Engineer: The target is a thioesterase domain-containing protein from Sulfolobaceae: MSVTQQDLITYIESHPMSKLLELKVEEITEDRVVVKFPFKELISIPGDMVHGGISMYVLDTVCWSVARLVSDTQVLTLELKFSFLEPLKGKEFRVIGKILKKGKRTIFAEGEIYNDKGKLCVKALGTFMKVN

The starting minibinder is: SDGDFYVPGALAANFGDFSKDEMLAAFRASEAGFLEVAKSDDDDERRYAQERARYWREMIAELERMPNQ

Predicted complex (target, then binder):
């Protein structure tokens, strides 16, 4: 069964980790999901950089969400590829998930984290399998 | 091995240390998922999935050869 945009907002914002991060949905369109979260010392490492694990969590969340949005069935994450391009620093970050390709059994989604100066800091490629 | 920083789906967005058995289970789940995709009648999807399944099979084999520490 397909999911609604409201279903995805609930999925994204209601998870305990998302509440801790103050992760908020900014935009959902037919093939794109955008969320934001603020910097917090709790999620940082020395140098006022966001911990890489947090970056991976938010990228997984948006990549899965956009893959689920375009699928008429549940999706299972098969793998994620991460590229850490720049230290993630700033006061607020935008995370953009978008569809790269829909196959017969697979969906490829791309995730990106931008700092508050608009610089791309972390990139992900998610591979998902349609189930059922 | 060309794929940098590939994370199996079962370990994505998880925190903490994983035992060898937990990592093996996650690697096997990714291999199994790609083998299921490899049943596709789309040639490109099938070949891609076969390659990714082989990658995780090799990662499983490497992990199994590591000493238990």
């Amino acid at each position: 069964m397909s999911v609604t945009q409201q279903d995805l907002i609930t999925y994204i914002e209601s998870h305990p980790m998302s509440k801790l991060l103050e992760l908020k949905v900014e935009e959902i369109t037919e093939d794109r999901v955008v969320v934001k979260f603020p910097f917090k010392e709790l999620i940082s490492i020395p140098g006022d950089m966001v911990h890489g694990g947090i970056s991976m969590y938010v990228l997984d969340t948006v990549c899965w969400s956009v893959a689920r949005l375009v699928s008429d069935t549940q999706v299972l994450t098969l793998e994620l590829k991460f590229s850490f391009l720049e230290p993630l620093k700033g006061k607020e970050f935008r995370v953009i998930g978008k569809i790269l390709k829909k196959g017969k059994r697979t969906i490829f989604a791309e995730g990106e984290i931008y700092n508050d100066k608009g610089k791309l800091c972390v990139k992900a490629l998610g591979t998902f399998m349609k189930v059922n | 091995s060309d794929g940098d920083f590939y994370v199996p789906g079962a370990l994505a967005a998880n925190f903490g240390d994983f035992s060898k058995d937990e990592m093996l289970a996650a690697f096997r789940a990714s291999e199994a998922g790609f083998l299921e995709v490899a049943k596709s009648d789309d040639d490109d999807e099938r070949r891609y999935a076969q390659e990714r399944a082989r990658y995780w099979r090799e990662m499983i084999a490497e992990l199994e050869r590591m000493p238990n520490q």

Analyst: All structures and binding effects here are computed, not measured.

Engineer: Is the Y6T, G9A candidate a better binder than the starting sequence?

Analyst: No, it's predicted to be poorer. In the binder's strand, T6 keeps tyrosine's contact with target E79 but loses K81. In the following loop, A9 touches target T77 but gives up glycine's backbone hydrogen bond to L78.

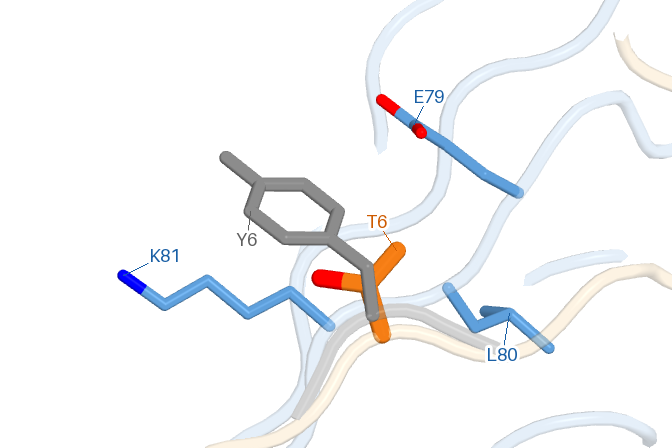
Y6T beside target E79, L80 and K81, with the old side chain gray, the new orange and the target blue. In every panel, a dashed line is a polar contact in that particular model; the text counts only contacts that most of the models share.

Engineer: Rate D4M with V37E: helps, hurts, or neutral?

Analyst: Hurts badly in the prediction, leaving no reliable placement. Binder D4 only grazes the target, but V37, in the first helix, rests against target T106 and M129, where a charge may be unwelcome.

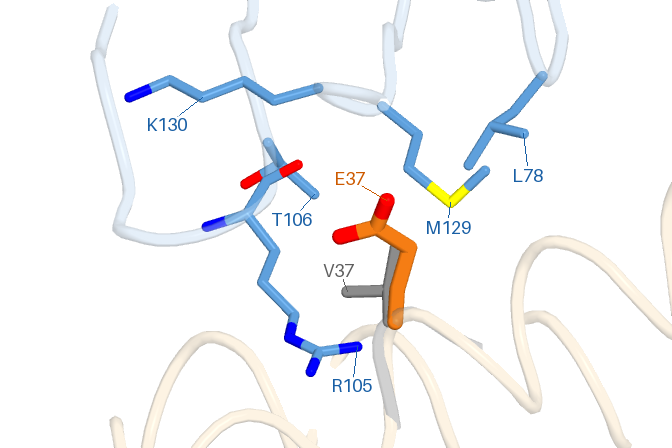
V37E overlaid on the earlier pose, near target T106 and M129.

Engineer: Do F34L and V37Q make it a weaker binder?

Analyst: Yes, predicted much weaker, with an uncertain pose. Binder F34 covers target L78, E79 and T127. Shrinking it while making V37 polar probably erodes the helix's hydrophobic face.

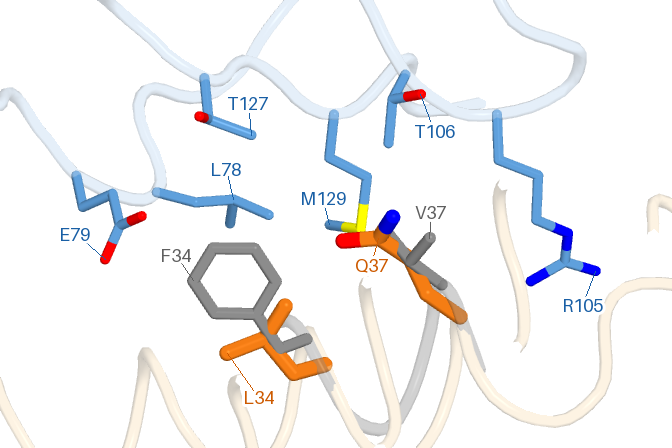
F34L and V37Q overlaid on the earlier pose, near target L78, T127 and M129.

Engineer: Is A13L with W56Y bad news for binding?

Analyst: Yes, predicted binding suffers and the pose is unclear. Binder A13 brushes target Y57 and D60, while W56, in the second helix, hydrogen-bonds to target E79. Tyrosine may not reproduce that geometry.

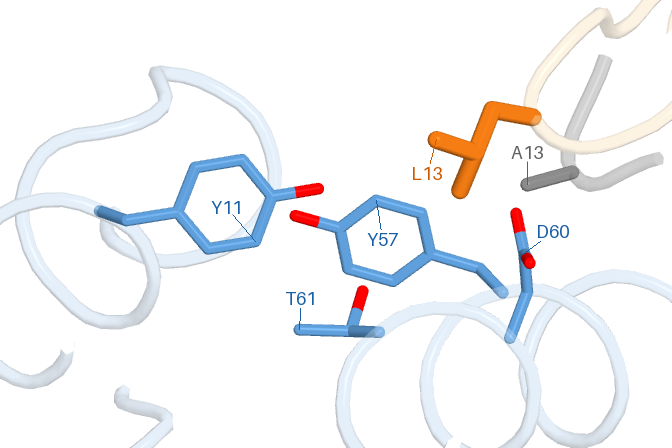
A13L near target Y57 and D60.

Engineer: Should F34E with S40E be avoided?

Analyst: Yes, predicted binding drops sharply, with no settled pose. Binder S40 lies against target R105, which might welcome glutamate, but F34E would replace a packing ring with a negative charge beside target E79.

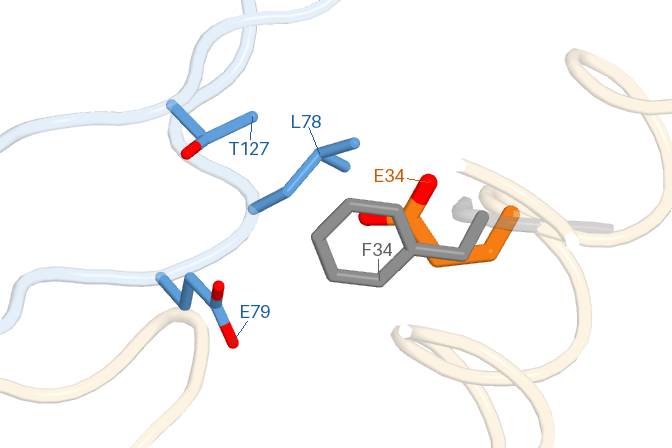
F34E overlaid on the earlier pose, near target L78, E79 and T127.

Engineer: Do S1Q, D4E and G9V give a better binder?

Analyst: No, a poorer one is predicted. Binder position 1 stays uninvolved, and E4 gains a salt bridge to target K81 and a hydrogen bond to S83. However, V9 touches target L78 without glycine's backbone bond, which may outweigh those gains.

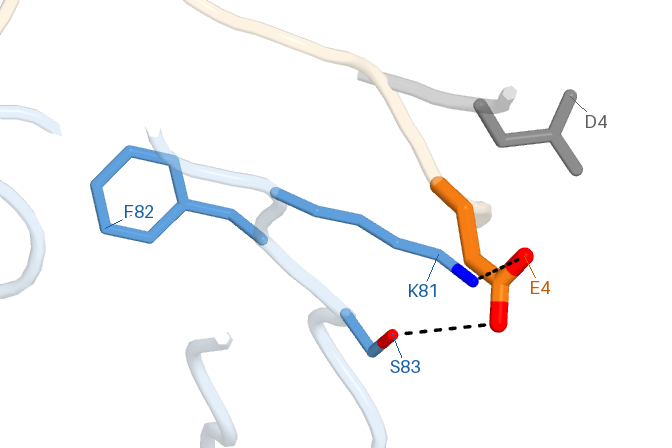
D4E beside target K81, F82 and S83.

Engineer: How do you rate Y6Q with G9L?

Analyst: The pair is predicted to hurt greatly, and no dependable pose emerges. It removes the ring lying on target E79 and K81 and adds bulk where the binder's backbone meets target L78.

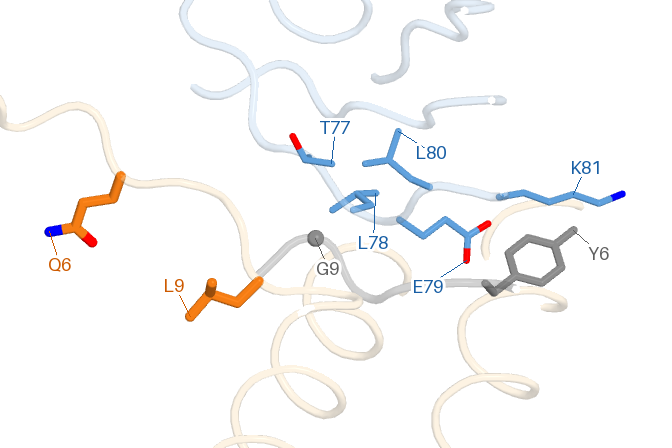
Y6Q and G9L overlaid on the earlier pose, along target T77 to K81.

Engineer: Is the F5D, A12F candidate weaker?

Analyst: Yes, far weaker as modelled, with its position unresolved. Binder F5 packs against target F82, a poor partner for aspartate. Phenylalanine may also overfill the space binder A12 occupies against target D60 and L80.

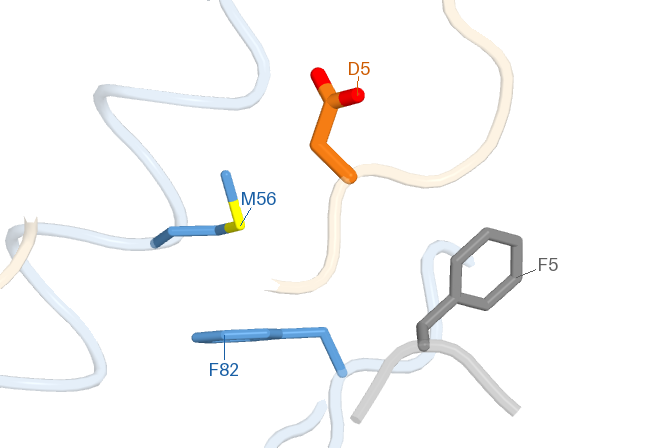
F5D overlaid on the earlier pose, near target M56 and F82.

Engineer: Are G9Y and F34M bad news?

Analyst: Yes, predicted binding suffers heavily, and the placement is doubtful. Tyrosine may crowd the backbone bond to target L78, while flexible methionine may cover L78, E79 and T127 less well than a flat ring.

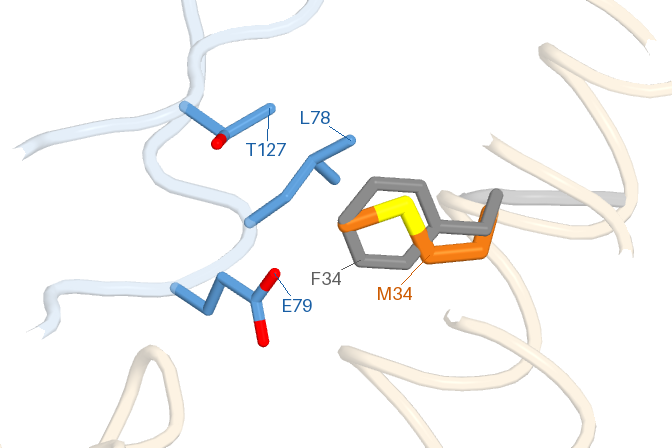
F34M near target L78, E79 and T127.

Engineer: Should I avoid S30V with G33W?

Analyst: Yes, expected binding drops, without a clear pose. Valine lacks the hydroxyl through which binder S30 can bond to target L78's backbone. Tryptophan may not fit where binder G33 skims target L78 and M129.

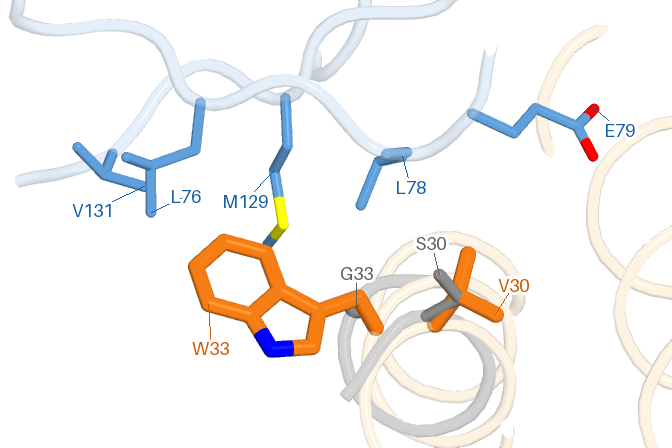
S30V and G33W near target L78 and M129.

Engineer: Is the G9S, S40I, E45L candidate better?

Analyst: No, it's predicted to be far poorer, with no trustworthy pose. Binder E45 hydrogen-bonds to the backbone of target K104, R105 and T106, which leucine's side chain cannot do. The changes at target L78 and R105, from G9S and S40I, could also contribute.

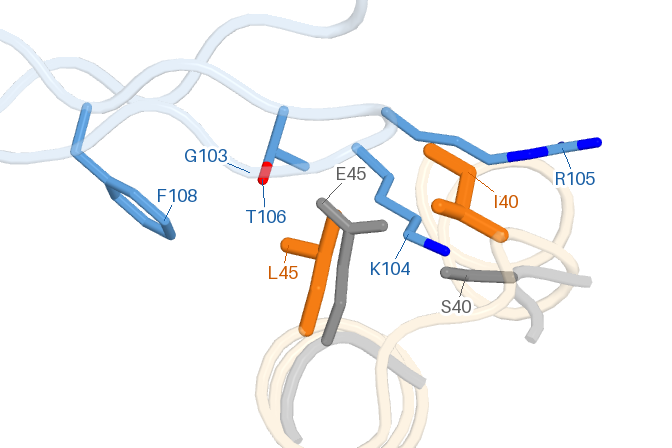
E45L and S40I overlaid on the earlier pose, near target K104, R105 and T106.

Engineer: Rate P8R with R52H.

Analyst: Predicted to hurt badly, leaving the pose uncertain. Binder R52 forms a salt bridge with target E79, which shorter, mostly neutral histidine is unlikely to match. Binder P8 hardly meets the target but may hold the strand's end in shape.

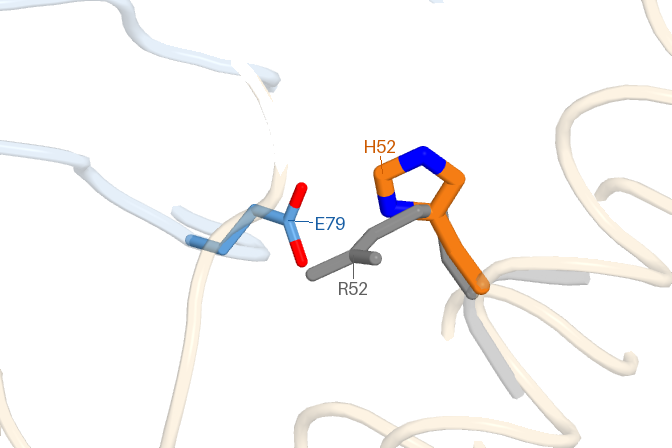
R52H near target E79.

Engineer: Do A13H, F34L and R52H weaken binding?

Analyst: Yes, in the prediction. H13 hydrogen-bonds to target D60, and binder Y48 gains bonds to target E79 and T127. But L34 retains only target L78, and H52 trades the E79 salt bridge for a hydrogen bond. Those losses seem to dominate.

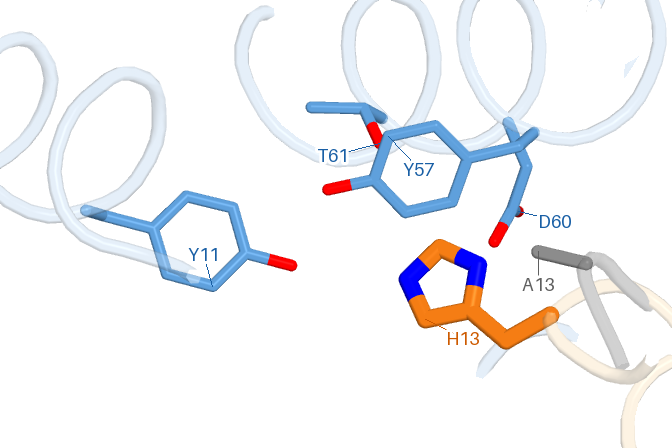
A13H near target Y57 and D60.

Engineer: Is D41Q with Y48N bad news?

Analyst: No, it's predicted to be neutral, so the parent sequence stays the starting one. Q41 loses the salt bridge to target K104, and N48 scarcely reaches target F108, where tyrosine packs. Both contacts look dispensable, though binder E36 packs more against target R105 and may compensate.

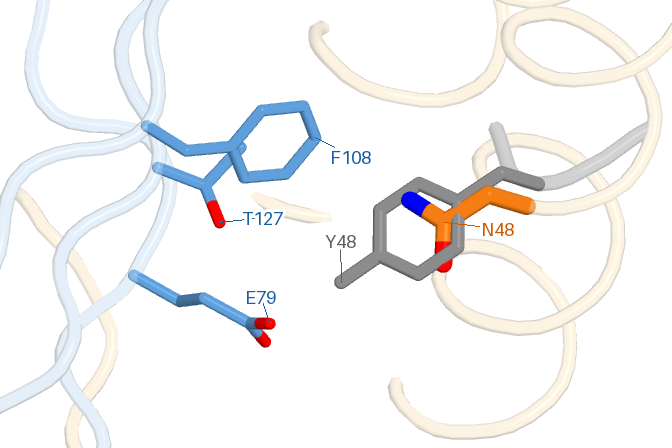
Y48N near target E79, F108 and T127.

Engineer: Should F5M with F15P be avoided?

Analyst: No, it boosts predicted binding and becomes the parent sequence. M5 keeps the backbone bond and packing with target F82 and adds M56 and F84, perhaps because a flexible hydrophobic chain fits between them. In the binder's loop, P15 keeps target G53 but loses M17 and I54. Either change could drive the gain.

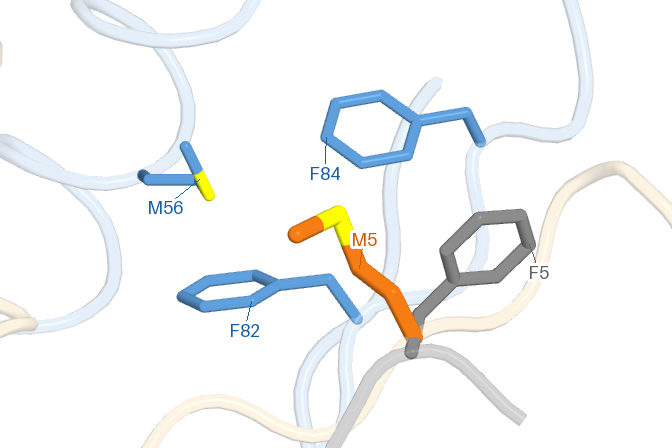
F5M among target M56, F82 and F84.

Engineer: Do D4E and M59Q make a better binder than that parent sequence?

Analyst: Yes, it's predicted to be better, and both carry forward. Longer E4 forms a salt bridge with target K81, though aspartate's hydrogen bond to S83 gives way to packing. Binder position 59 makes no steady contact either way, so the bridge is the likelier cause.

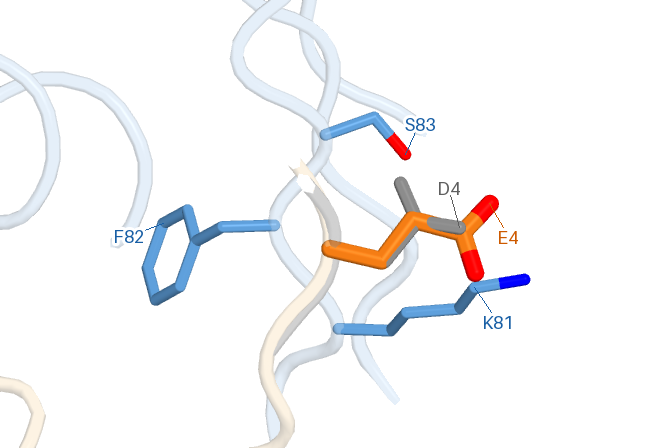
D4E beside target K81, F82 and S83.

Engineer: Rate D2A, G3F and Y6V together.

Analyst: They help in the prediction and join the parent sequence. F3 keeps glycine's backbone bond to target F84 and adds packing against it. Strand-friendly V6 preserves contact with target E79 and K81, A2 grazes target F84 and L85, and binder E4 gains a bond to target S83. The credit can't be divided.

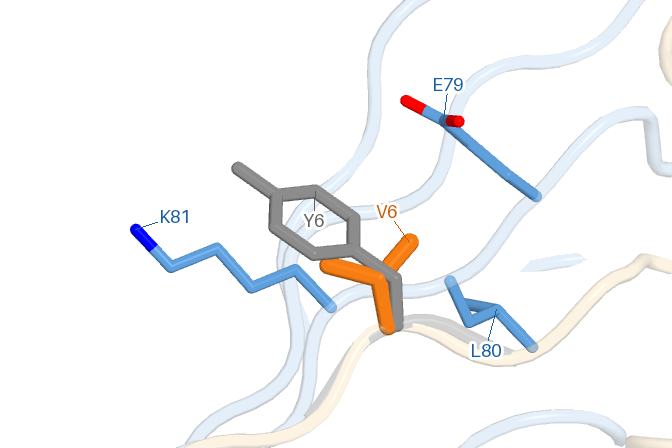
Y6V beside target E79, L80 and K81.

Engineer: Is the F3Y, E4Q candidate weaker?

Analyst: Not weaker, just equivalent as modelled, so neither is kept. Y3 meets target F84 as phenylalanine does. Q4 loses the salt bridge but still touches target K81 and bonds to S83, suggesting that reach may matter more than charge.

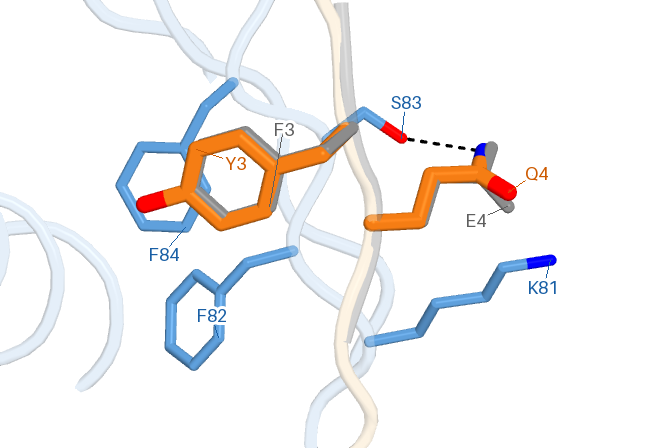
F3Y and E4Q along target K81 to F84.

Engineer: Is E4Q with V6Q bad news?

Analyst: Yes, predicted binding suffers, and the parent sequence stands. Q4 again loses the salt bridge, while Q6 keeps target K81 but loses E79. Since E4Q is tolerated alongside F3Y, V6Q is the likelier cause.

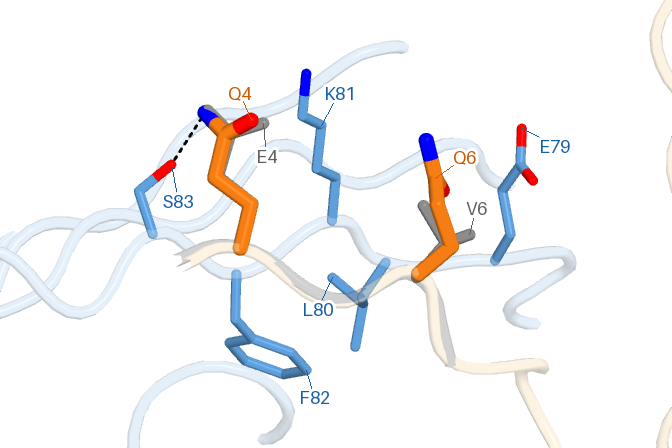
E4Q and V6Q along target E79 to S83.

Engineer: Which design is best overall?

Analyst: The one with D2A, G3F, D4E, F5M, Y6V, F15P and M59Q, predicted to bind far better than the start, with a confidently modelled interface: SAFEMVVPGALAANPGDFSKDEMLAAFRASEAGFLEVAKSDDDDERRYAQERARYWREQIAELERMPNQ

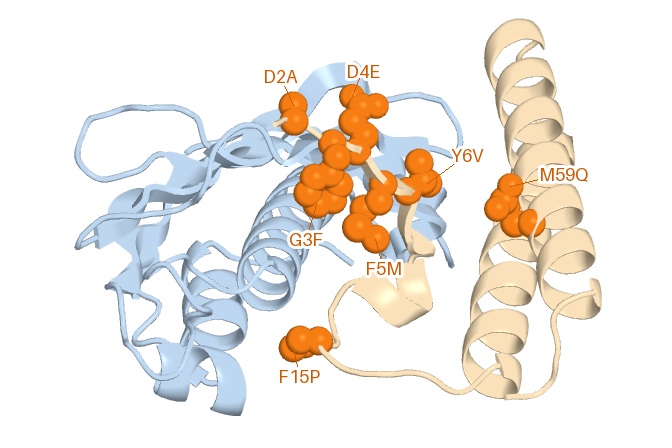
The final complex, with the target pale blue, the binder pale orange and changed side chains as orange spheres.

Engineer: What does this target want from a binder?

Analyst: The predictions favor a strand whose backbone pairs with target L80, F82 and F84, followed by glycine at binder position 9 bonding to target L78. Along that strand they favor an aromatic at 3, methionine at 5 and valine at 7 against the target's phenylalanines, glutamate or perhaps glutamine at 4 for K81 and S83, and valine at 6 spanning E79 and K81.

In the helices, they favor hydrophobic F34 and V37 over target L78, T106, T127 and M129. Polar partners complete the interface: binder S30 for target L78's backbone, E45 for the K104 to T106 backbone, and R52 and W56 for target E79. Binder D41 and Y48 seem more negotiable.

They disfavor replacing binder G9, shrinking F34, putting charges at 5, 34 or 37, and removing those polar partners. Every candidate combines changes, so each single-position preference remains an inference.